Engineer: The target is the MalT-like TPR region domain-containing protein from Micromonospora sp. HM5-17.

Target sequence: MTAEAEREFTNGGGDGLPWPSPFDAASFASEAAWCFLRIGDHPTAVTWLDQALVYRDASRIRSRALAQLMLAVALLGQGRVDQACALVDEALEATTNLGSALLLEHLHHVNVLLGPHLHRVTGVSDTAARLSEAIRDRTWIATAAVVHEVSATS

Starting minibinder sequence: NEIYEKLKEYLKKRLEGFEKAFEEVEAKTKDADPEEREDLEKAREQLEILQEAAEKALEKIEEKEEEEEEEQ

Folding the sequences together gives this model.
Amino acid sequence: MTAEAEREFTNGGGDGLPWPSPFDAASFASEAAWCFLRIGDHPTAVTWLDQALVYRDASRIRSRALAQLMLAVALLGQGRVDQACALVDEALEATTNLGSALLLEHLHHVNVLLGPHLHRVTGVSDTAARLSEAIRDRTWIATAAVVHEVSATS
Amino acid sequence: NEIYEKLKEYLKKRLEGFEKAFEEVEAKTKDADPEEREDLEKAREQLEILQEAAEKALEKIEEKEEEEEEEQ
Repeated sequence: MTAEAEREFTNGGGDGLPWPSPFDAASFASEAAWCFLRIGDHPTAVTWLDQALVYRDASRIRSRALAQLMLAVALLGQGRVDQACALVDEALEATTNLGSALLLEHLHHVNVLLGPHLHRVTGVSDTAARLSEAIRDRTWIATAAVVHEVSATS
Repeated sequence: NEIYEKLKEYLKKRLEGFEKAFEEVEAKTKDADPEEREDLEKAREQLEILQEAAEKALEKIEEKEEEEEEEQ
């Protein structure tokens, strides 16, 4: 994930800039959080993701949604299901017309992690249903975008 | 512990990039006119934030790794 994000943002004009222009404090905080998710340190991941959301301007819809979904993953790892669902619902609403393979990967990951909670907390099934619908509706959009990028190089 | 080495290597590479960019910004600042200098100083401050963040992330990962190794 972090490598894919860096790949998407690396080098539109690296020769002319003294620093990577797509890398800022919000982006690095998300990268750090991902590292801590990889080792199961959910509390530390939450700390970094809170900082990412503080740094990230509200107008950056896709980037904020990605951070919100990562935060939901960390919160689910801590058993904080209601807060995770709220973030998922916010991210889904904010990205209604957006397609991206990276966004879809995060949506799918959260969908898997919600499964054990469907029957324990009122409202989880509603969020899971909206999430499943979004995954189905957006799969062809994300697939078409990736294929277009690869095919357009010839 | 293979995962820890991969994550530390990633973060060290990021830190090295920030440090190199910081040095480049400082070098350009010496010859900058006043307007360019203002932009370069903002970039310098951002790179200091990034260096500190990368160092803190590395410290935390090393701390976590050490906790796991204490059982061996």

Analyst: Every structure here, like every gain, loss or neutral effect, is computed rather than measured.

Engineer: What do Ala21Phe, Leu47Val and Lys64Arg do to the starting binder?

Analyst: Predicted affinity falls sharply, and no reliable complex emerges. Originally, binder Ala21 and Leu47 graze target Trp19, while binder Lys64 rests against target Ile39 and Asp41. Phenylalanine adds considerable bulk and valine suits helices less than leucine, but their effects cannot be separated. The starting design stays.

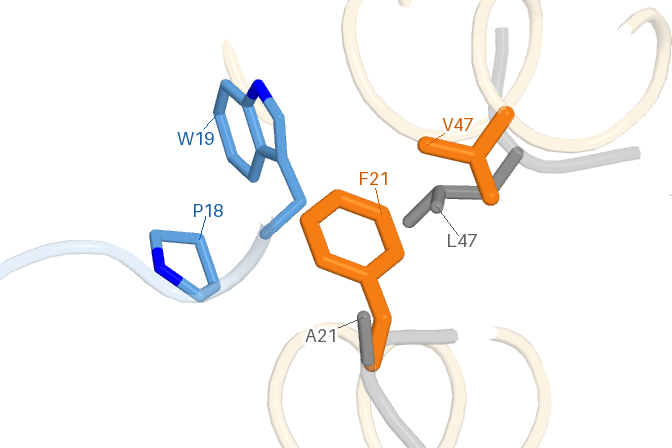
Ala21Phe and Leu47Val overlaid on the earlier pose near target Pro18 and Trp19, with old side chains gray, new ones orange and target residues blue. The close-ups each come from a single predicted structure, whose polar contacts are dashed; a bond that most other predictions lack is treated as absent in the text.

Engineer: How about Tyr4Trp with Glu24Gln?

Analyst: The predicted effect is strongly negative, leaving the binding position uncertain. Both sit in the binder's first helix, where Tyr4 lies against target Ile39 and Glu24 only brushes target Pro18. The larger tryptophan may fit poorly, though the lost charge could also matter.

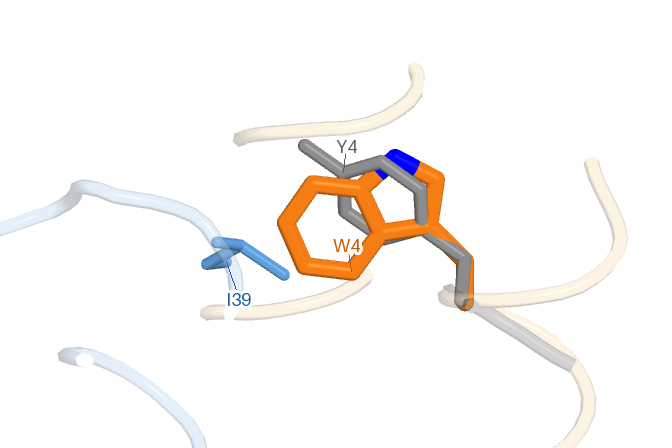
Tyr4Trp overlaid on the earlier pose beside target Ile39.

Engineer: And Leu47Tyr with Leu50Phe, in the second helix?

Analyst: This pair is expected to reduce affinity greatly, with no dependable pose. Binder Leu50 packs against target Phe28, and binder Leu47 lightly touches target Trp19. Two rigid rings one turn apart may crowd a surface that accommodates leucines.

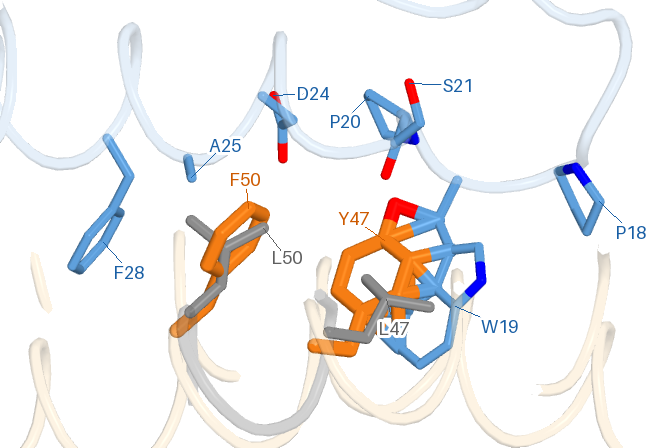
Leu50Phe and Leu47Tyr with nearby target residues, including Trp19, Ala25 and Phe28.

Engineer: What happens with Tyr10Leu, Arg14Glu and Val25Ala?

Analyst: Predicted affinity falls steeply, and the binder has no clear placement. Target Glu31 normally takes a hydrogen bond from binder Tyr10 and a salt bridge from binder Arg14. Leucine cannot supply the former, and glutamate brings a like charge, a plausible cause. Val25Ala also trims a side chain resting on target Trp19.

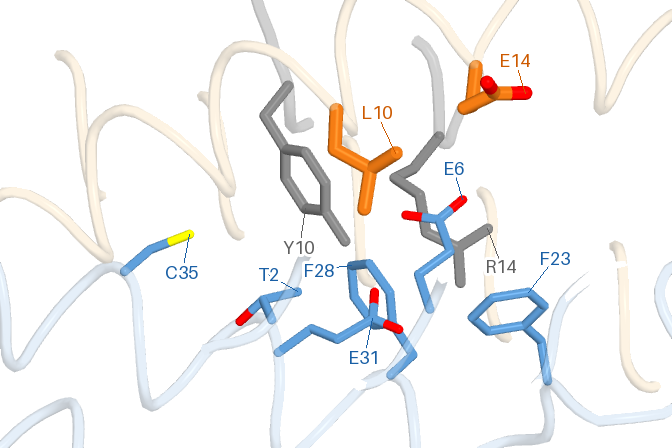
Tyr10Leu and Arg14Glu overlaid on the earlier pose, with target Phe28, Glu31 and Cys35.

Engineer: What about Tyr10Thr, Phe18Leu and Glu24Ile?

Analyst: Their predicted effect is heavily negative, without a trustworthy complex. Threonine may be too short to replace binder Tyr10's hydrogen bond to target Glu31, and leucine removes the ring that binder Phe18 sets against target Phe28. Binder position 24, near target Pro18, also turns hydrophobic.

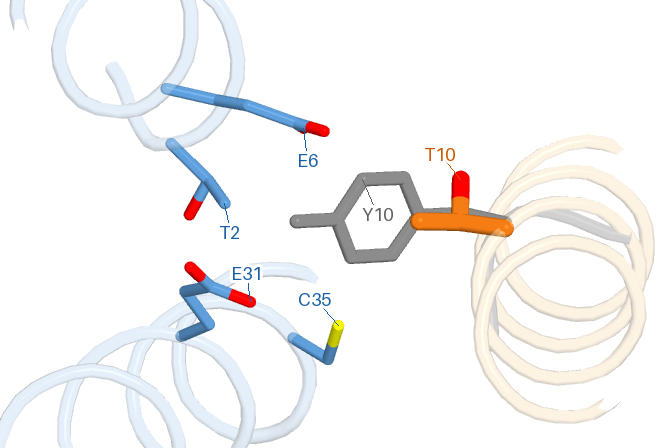
Tyr10Thr overlaid on the earlier pose near target Glu31 and Cys35.

Engineer: How do Ala21Ser, Ala43Asp and Ile61Thr fare?

Analyst: They are expected to reduce affinity severely, and the pose becomes unreliable. Binder Ala21 and Ala43 lie by target Trp19, and binder Ile61 meets target Phe36. Each substitution puts a polar group beside an aromatic ring, where shedding water probably brings little return. The starting binder is still the best design so far.

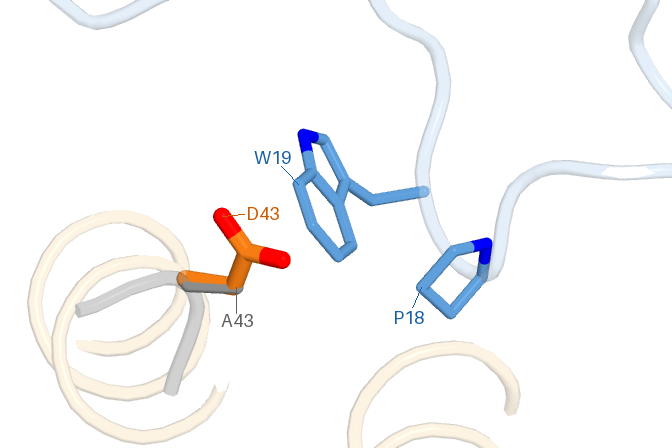
Ala43Asp overlaid on the earlier pose near target Pro18 and Trp19.

Engineer: What do Tyr10His and Lys60Arg give?

Analyst: Predicted affinity rises. Binder His10 keeps the hydrogen bond to target Glu31 and now packs against it too. Binder Lys60 simply lay against target Phe36 and Thr44; arginine retains Phe36, hydrogen-bonds to Thr44 and forms a salt bridge with target Asp41, which binder Lys64 lets go. Arginine's broad charged tip can serve several partners, though either substitution could supply the gain. Both carry forward in the best design so far.

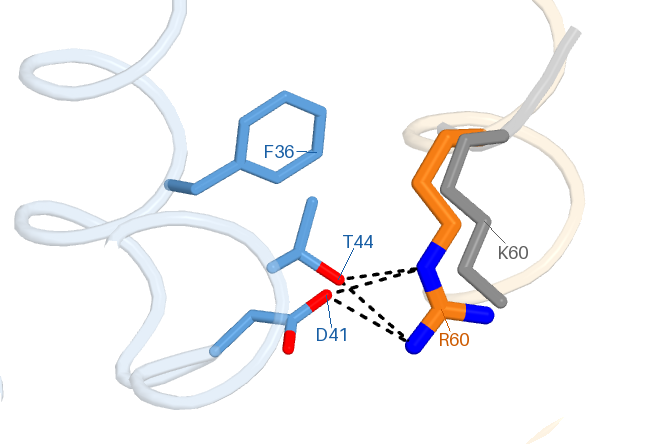
Lys60Arg with target Phe36, Asp41 and Thr44.

Engineer: From there, what about Ile3Leu, Val25Ile and Arg60Lys?

Analyst: The predicted effect is sharply negative, with no settled pose. Reverting binder Arg60 presumably sacrifices its bonds to target Asp41 and Thr44, yet lysine was tolerated at the start. Reshaping binder Ile3 against target Ile39, or binder Val25 against target Trp19, may therefore contribute.

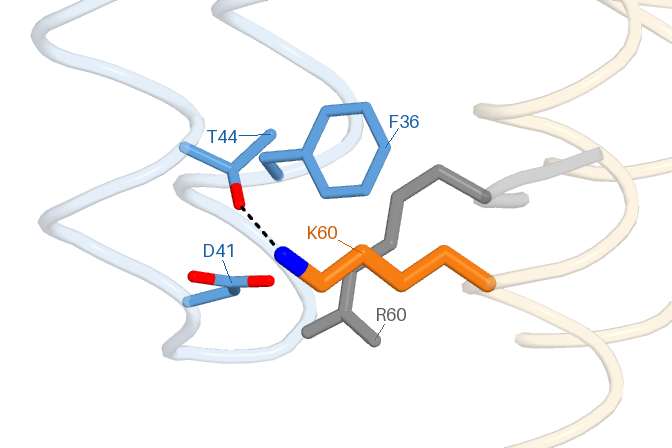
Arg60Lys with target Phe36, Asp41 and Thr44.

Engineer: And Ala43Phe, Gln46Lys and Ala53Gln?

Analyst: These are expected to enhance affinity, and the pose shifts. Binder Ala43 had no lasting contact by this stage, whereas phenylalanine reaches target Ala5, Glu6, Phe9 and Phe23. Binder position 46 goes from grazing target Phe23 and Ala25 to a salt bridge with target Glu6. Binder Gln53 keeps alanine's partners, target Phe28 and Trp48.

Elsewhere, binder Glu24 and Val25 meet target Phe9, and binder Lys28 pairs with target Glu8. Engaging the target's N-terminal region through both packing and charge probably helps. All three substitutions join the best design so far.

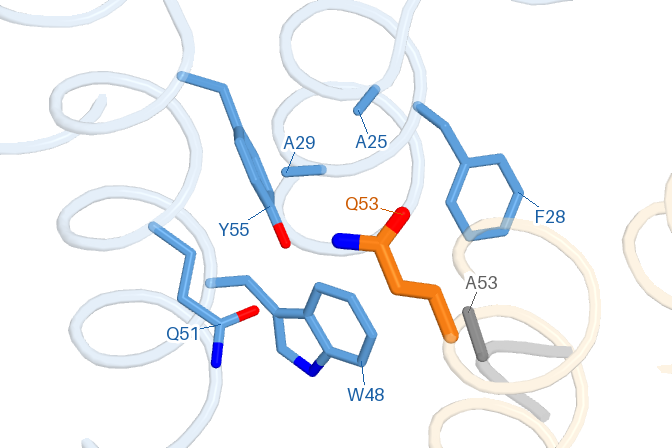
Ala53Gln with surrounding target residues, including Phe28, Trp48 and Gln51.

Engineer: What comes of Leu7Phe, Leu11Met and Glu35Tyr?

Analyst: Predicted affinity falls a long way, and no credible arrangement is found. Both binder leucines pack against target Cys35, with Leu11 also meeting target Phe28. A ring and a longer, more flexible chain may spoil that fit. Binder Glu35 has no regular target partner.

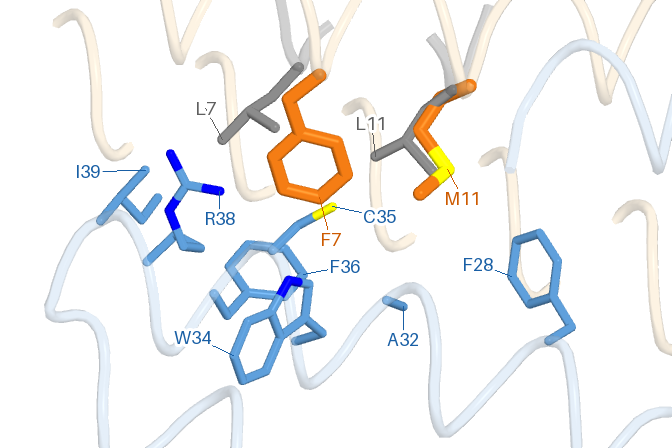
Leu7Phe and Leu11Met near target Phe28, Trp34, Cys35 and Ile39.

Engineer: How about Phe18Asp, Phe43Tyr and Arg60Glu?

Analyst: The predicted effect is strongly negative, and the binder moves. Its Asp18 loses phenylalanine's contacts with target Phe23 and Phe28, and its Tyr43 leaves the patch around target Phe9 and Phe23 for target Trp19. Binder Glu60 keeps target Phe36 but trades Asp41 and Thr44 for a hydrogen bond to Trp48.

Binder Leu11 and Arg14 also lose some packing, while binder Leu40 and Lys56 gain target Trp19 and Trp48, respectively. Those gains apparently cannot offset a lost aromatic contact and a charge reversal near target Asp41.

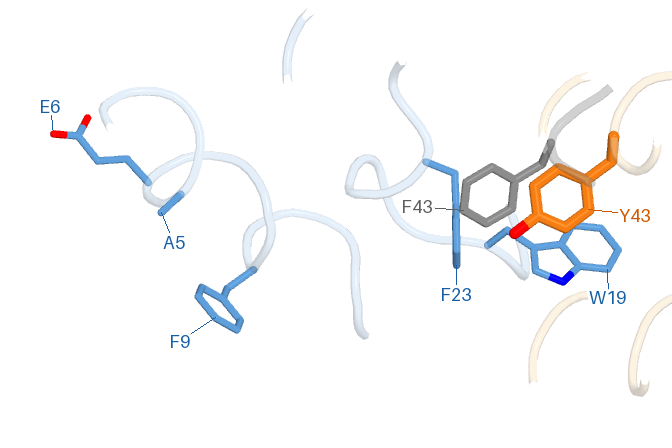
Phe43Tyr with target Ala5, Glu6, Phe9, Trp19 and Phe23.

Engineer: What about Asp39Ile, Phe43Lys and Ala57Met?

Analyst: Expect them to reduce affinity drastically; the complex is no longer well defined. Lysine replaces the binder ring lying against target Phe9 and Phe23. Methionine may overfill the space binder Ala57 occupies by target Phe36 and Trp48. Binder Asp39, which touches target Met1, changes too, so the cause is unresolved.

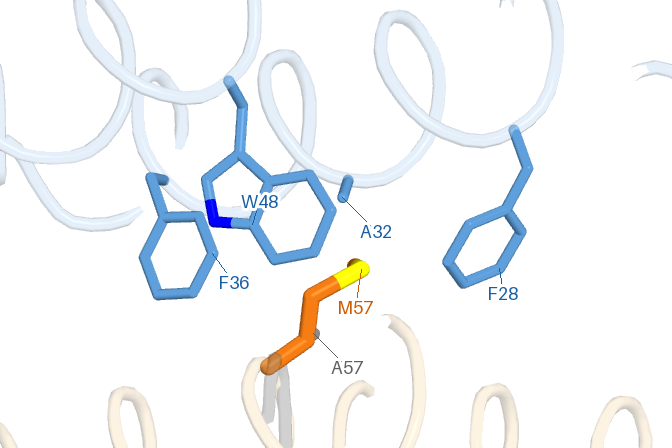
Ala57Met overlaid on the earlier pose near target Phe36 and Trp48.

Engineer: What is the effect of Lys6Gln, Lys28Gln and Ile49Phe?

Analyst: The predicted effect is positive. Binder Ile49 only skimmed target Tyr55, but phenylalanine packs against both Tyr55 and Ala25. Binder position 28 exchanges its target Glu8 salt bridge and Phe9 contact for packing on Met1, while binder Gln6 newly brushes target Arg38. The broader aromatic contact is a plausible benefit, though it is not isolated. This becomes the best design so far.

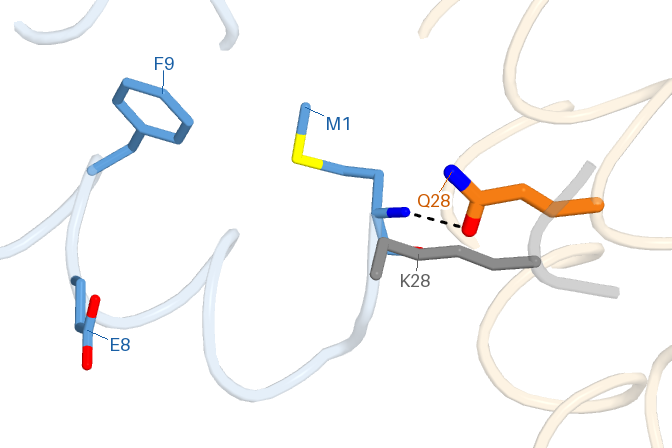
Lys28Gln with target Met1, Glu8 and Phe9.

Engineer: And His10Gln with Ala54Phe?

Analyst: Predicted affinity falls dramatically, with no convincing pose. Binder Ala54 already sits against target Phe28, so a ring may clash there. Glutamine could in principle replace binder His10's hydrogen bond to target Glu31, but it may pack differently.

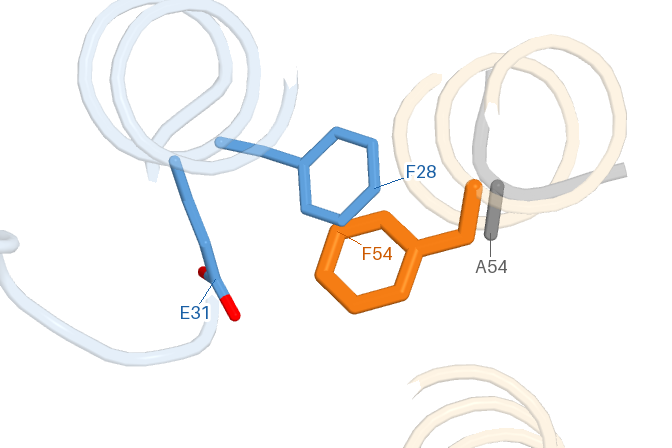
Ala54Phe overlaid on the earlier pose near target Phe28 and Glu31.

Engineer: What do Glu2Ile, Asp39Arg and Glu62Ile do?

Analyst: Predicted affinity is essentially unchanged. None of these binder positions holds a steady target contact before or after, which probably explains the tolerance. Binder Leu11 loses its contact with target Cys35 without evident cost. The substitutions are not kept.

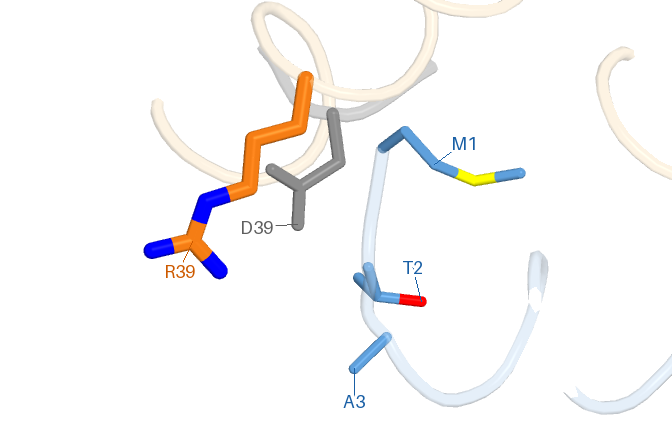
Asp39Arg with target Met1, Thr2 and Ala3.

Engineer: How do Arg14Ile, Gln28Ile and Leu40Phe turn out?

Analyst: They are expected to reduce affinity greatly, leaving the pose in doubt. Binder Arg14 forms a salt bridge with target Glu31, hydrogen-bonds to the backbone of target Pro22 and packs against target Phe28. Isoleucine can make neither polar bond, a likely liability. Binder Gln28 touches target Met1 and binder Leu40 has no steady partner, but neither substitution can be cleared.

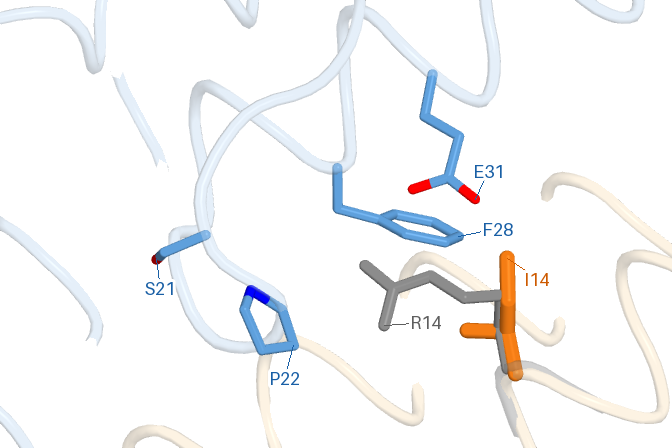
Arg14Ile overlaid on the earlier pose with target Ser21, Pro22, Phe28 and Glu31.

Engineer: What about Ile3Val, Leu40Ala and Ala57Lys?

Analyst: The predicted effect is severely negative, with no reliable placement. Valine shortens binder Ile3 at target Ile39, and alanine trims a side chain lacking steady target contact. Lysine, like methionine earlier, may be too long for binder position 57 beside target Phe36 and Trp48, and it adds a charge.

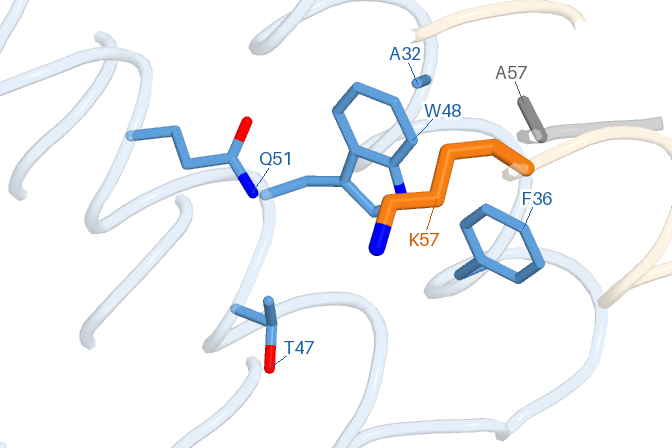
Ala57Lys overlaid on the earlier pose near target Ala32, Phe36 and Trp48.

Engineer: Which design is best overall?

Analyst: The one combining Lys6Gln, Tyr10His, Lys28Gln, Ala43Phe, Gln46Lys, Ile49Phe, Ala53Gln and Lys60Arg. Its predicted affinity is far above the starting binder's, and its interface is modelled with confidence.

Final sequence: NEIYEQLKEHLKKRLEGFEKAFEEVEAQTKDADPEEREDLEKFREKLEFLQEQAEKALERIEEKEEEEEEEQ

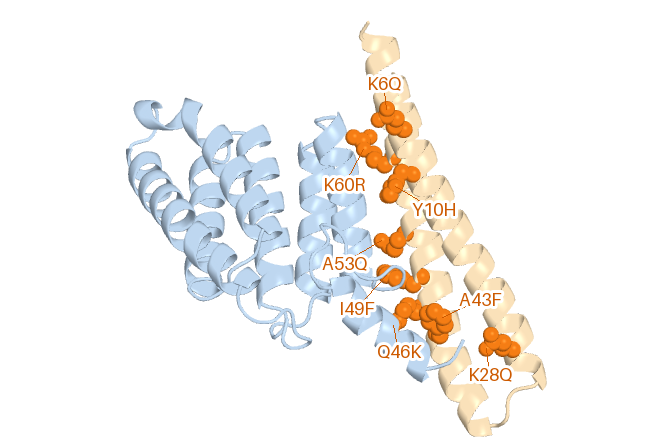
The whole final complex, with the target pale blue, the binder pale orange and side chains that differ from the start as orange spheres.

Engineer: So what does this target want from a binder?

Analyst: The predictions favor a hydrophobic face bordered by matched polar groups. Binder Leu11, Phe18 and Leu50 cover target Phe28, while binder Ile3, Tyr4, Leu7 and Ile61 cover the stretch from target Trp34 to Ile39. They favor phenylalanine at binder positions 43 and 49, reaching target Phe23 and Tyr55, and small alanines at 54 and 57.

For the target's acidic residues, they favor binder His10 and Arg14 at Glu31, binder Lys46 at Glu6, and binder Arg60 at Asp41 and neighboring Thr44.

Because substitutions came in groups, individual preferences remain inferences. The patterns to avoid are acidic side chains facing target Glu31 or Asp41, charges replacing the binder's aromatic contacts, and extra bulk where its alanines and leucines already fit.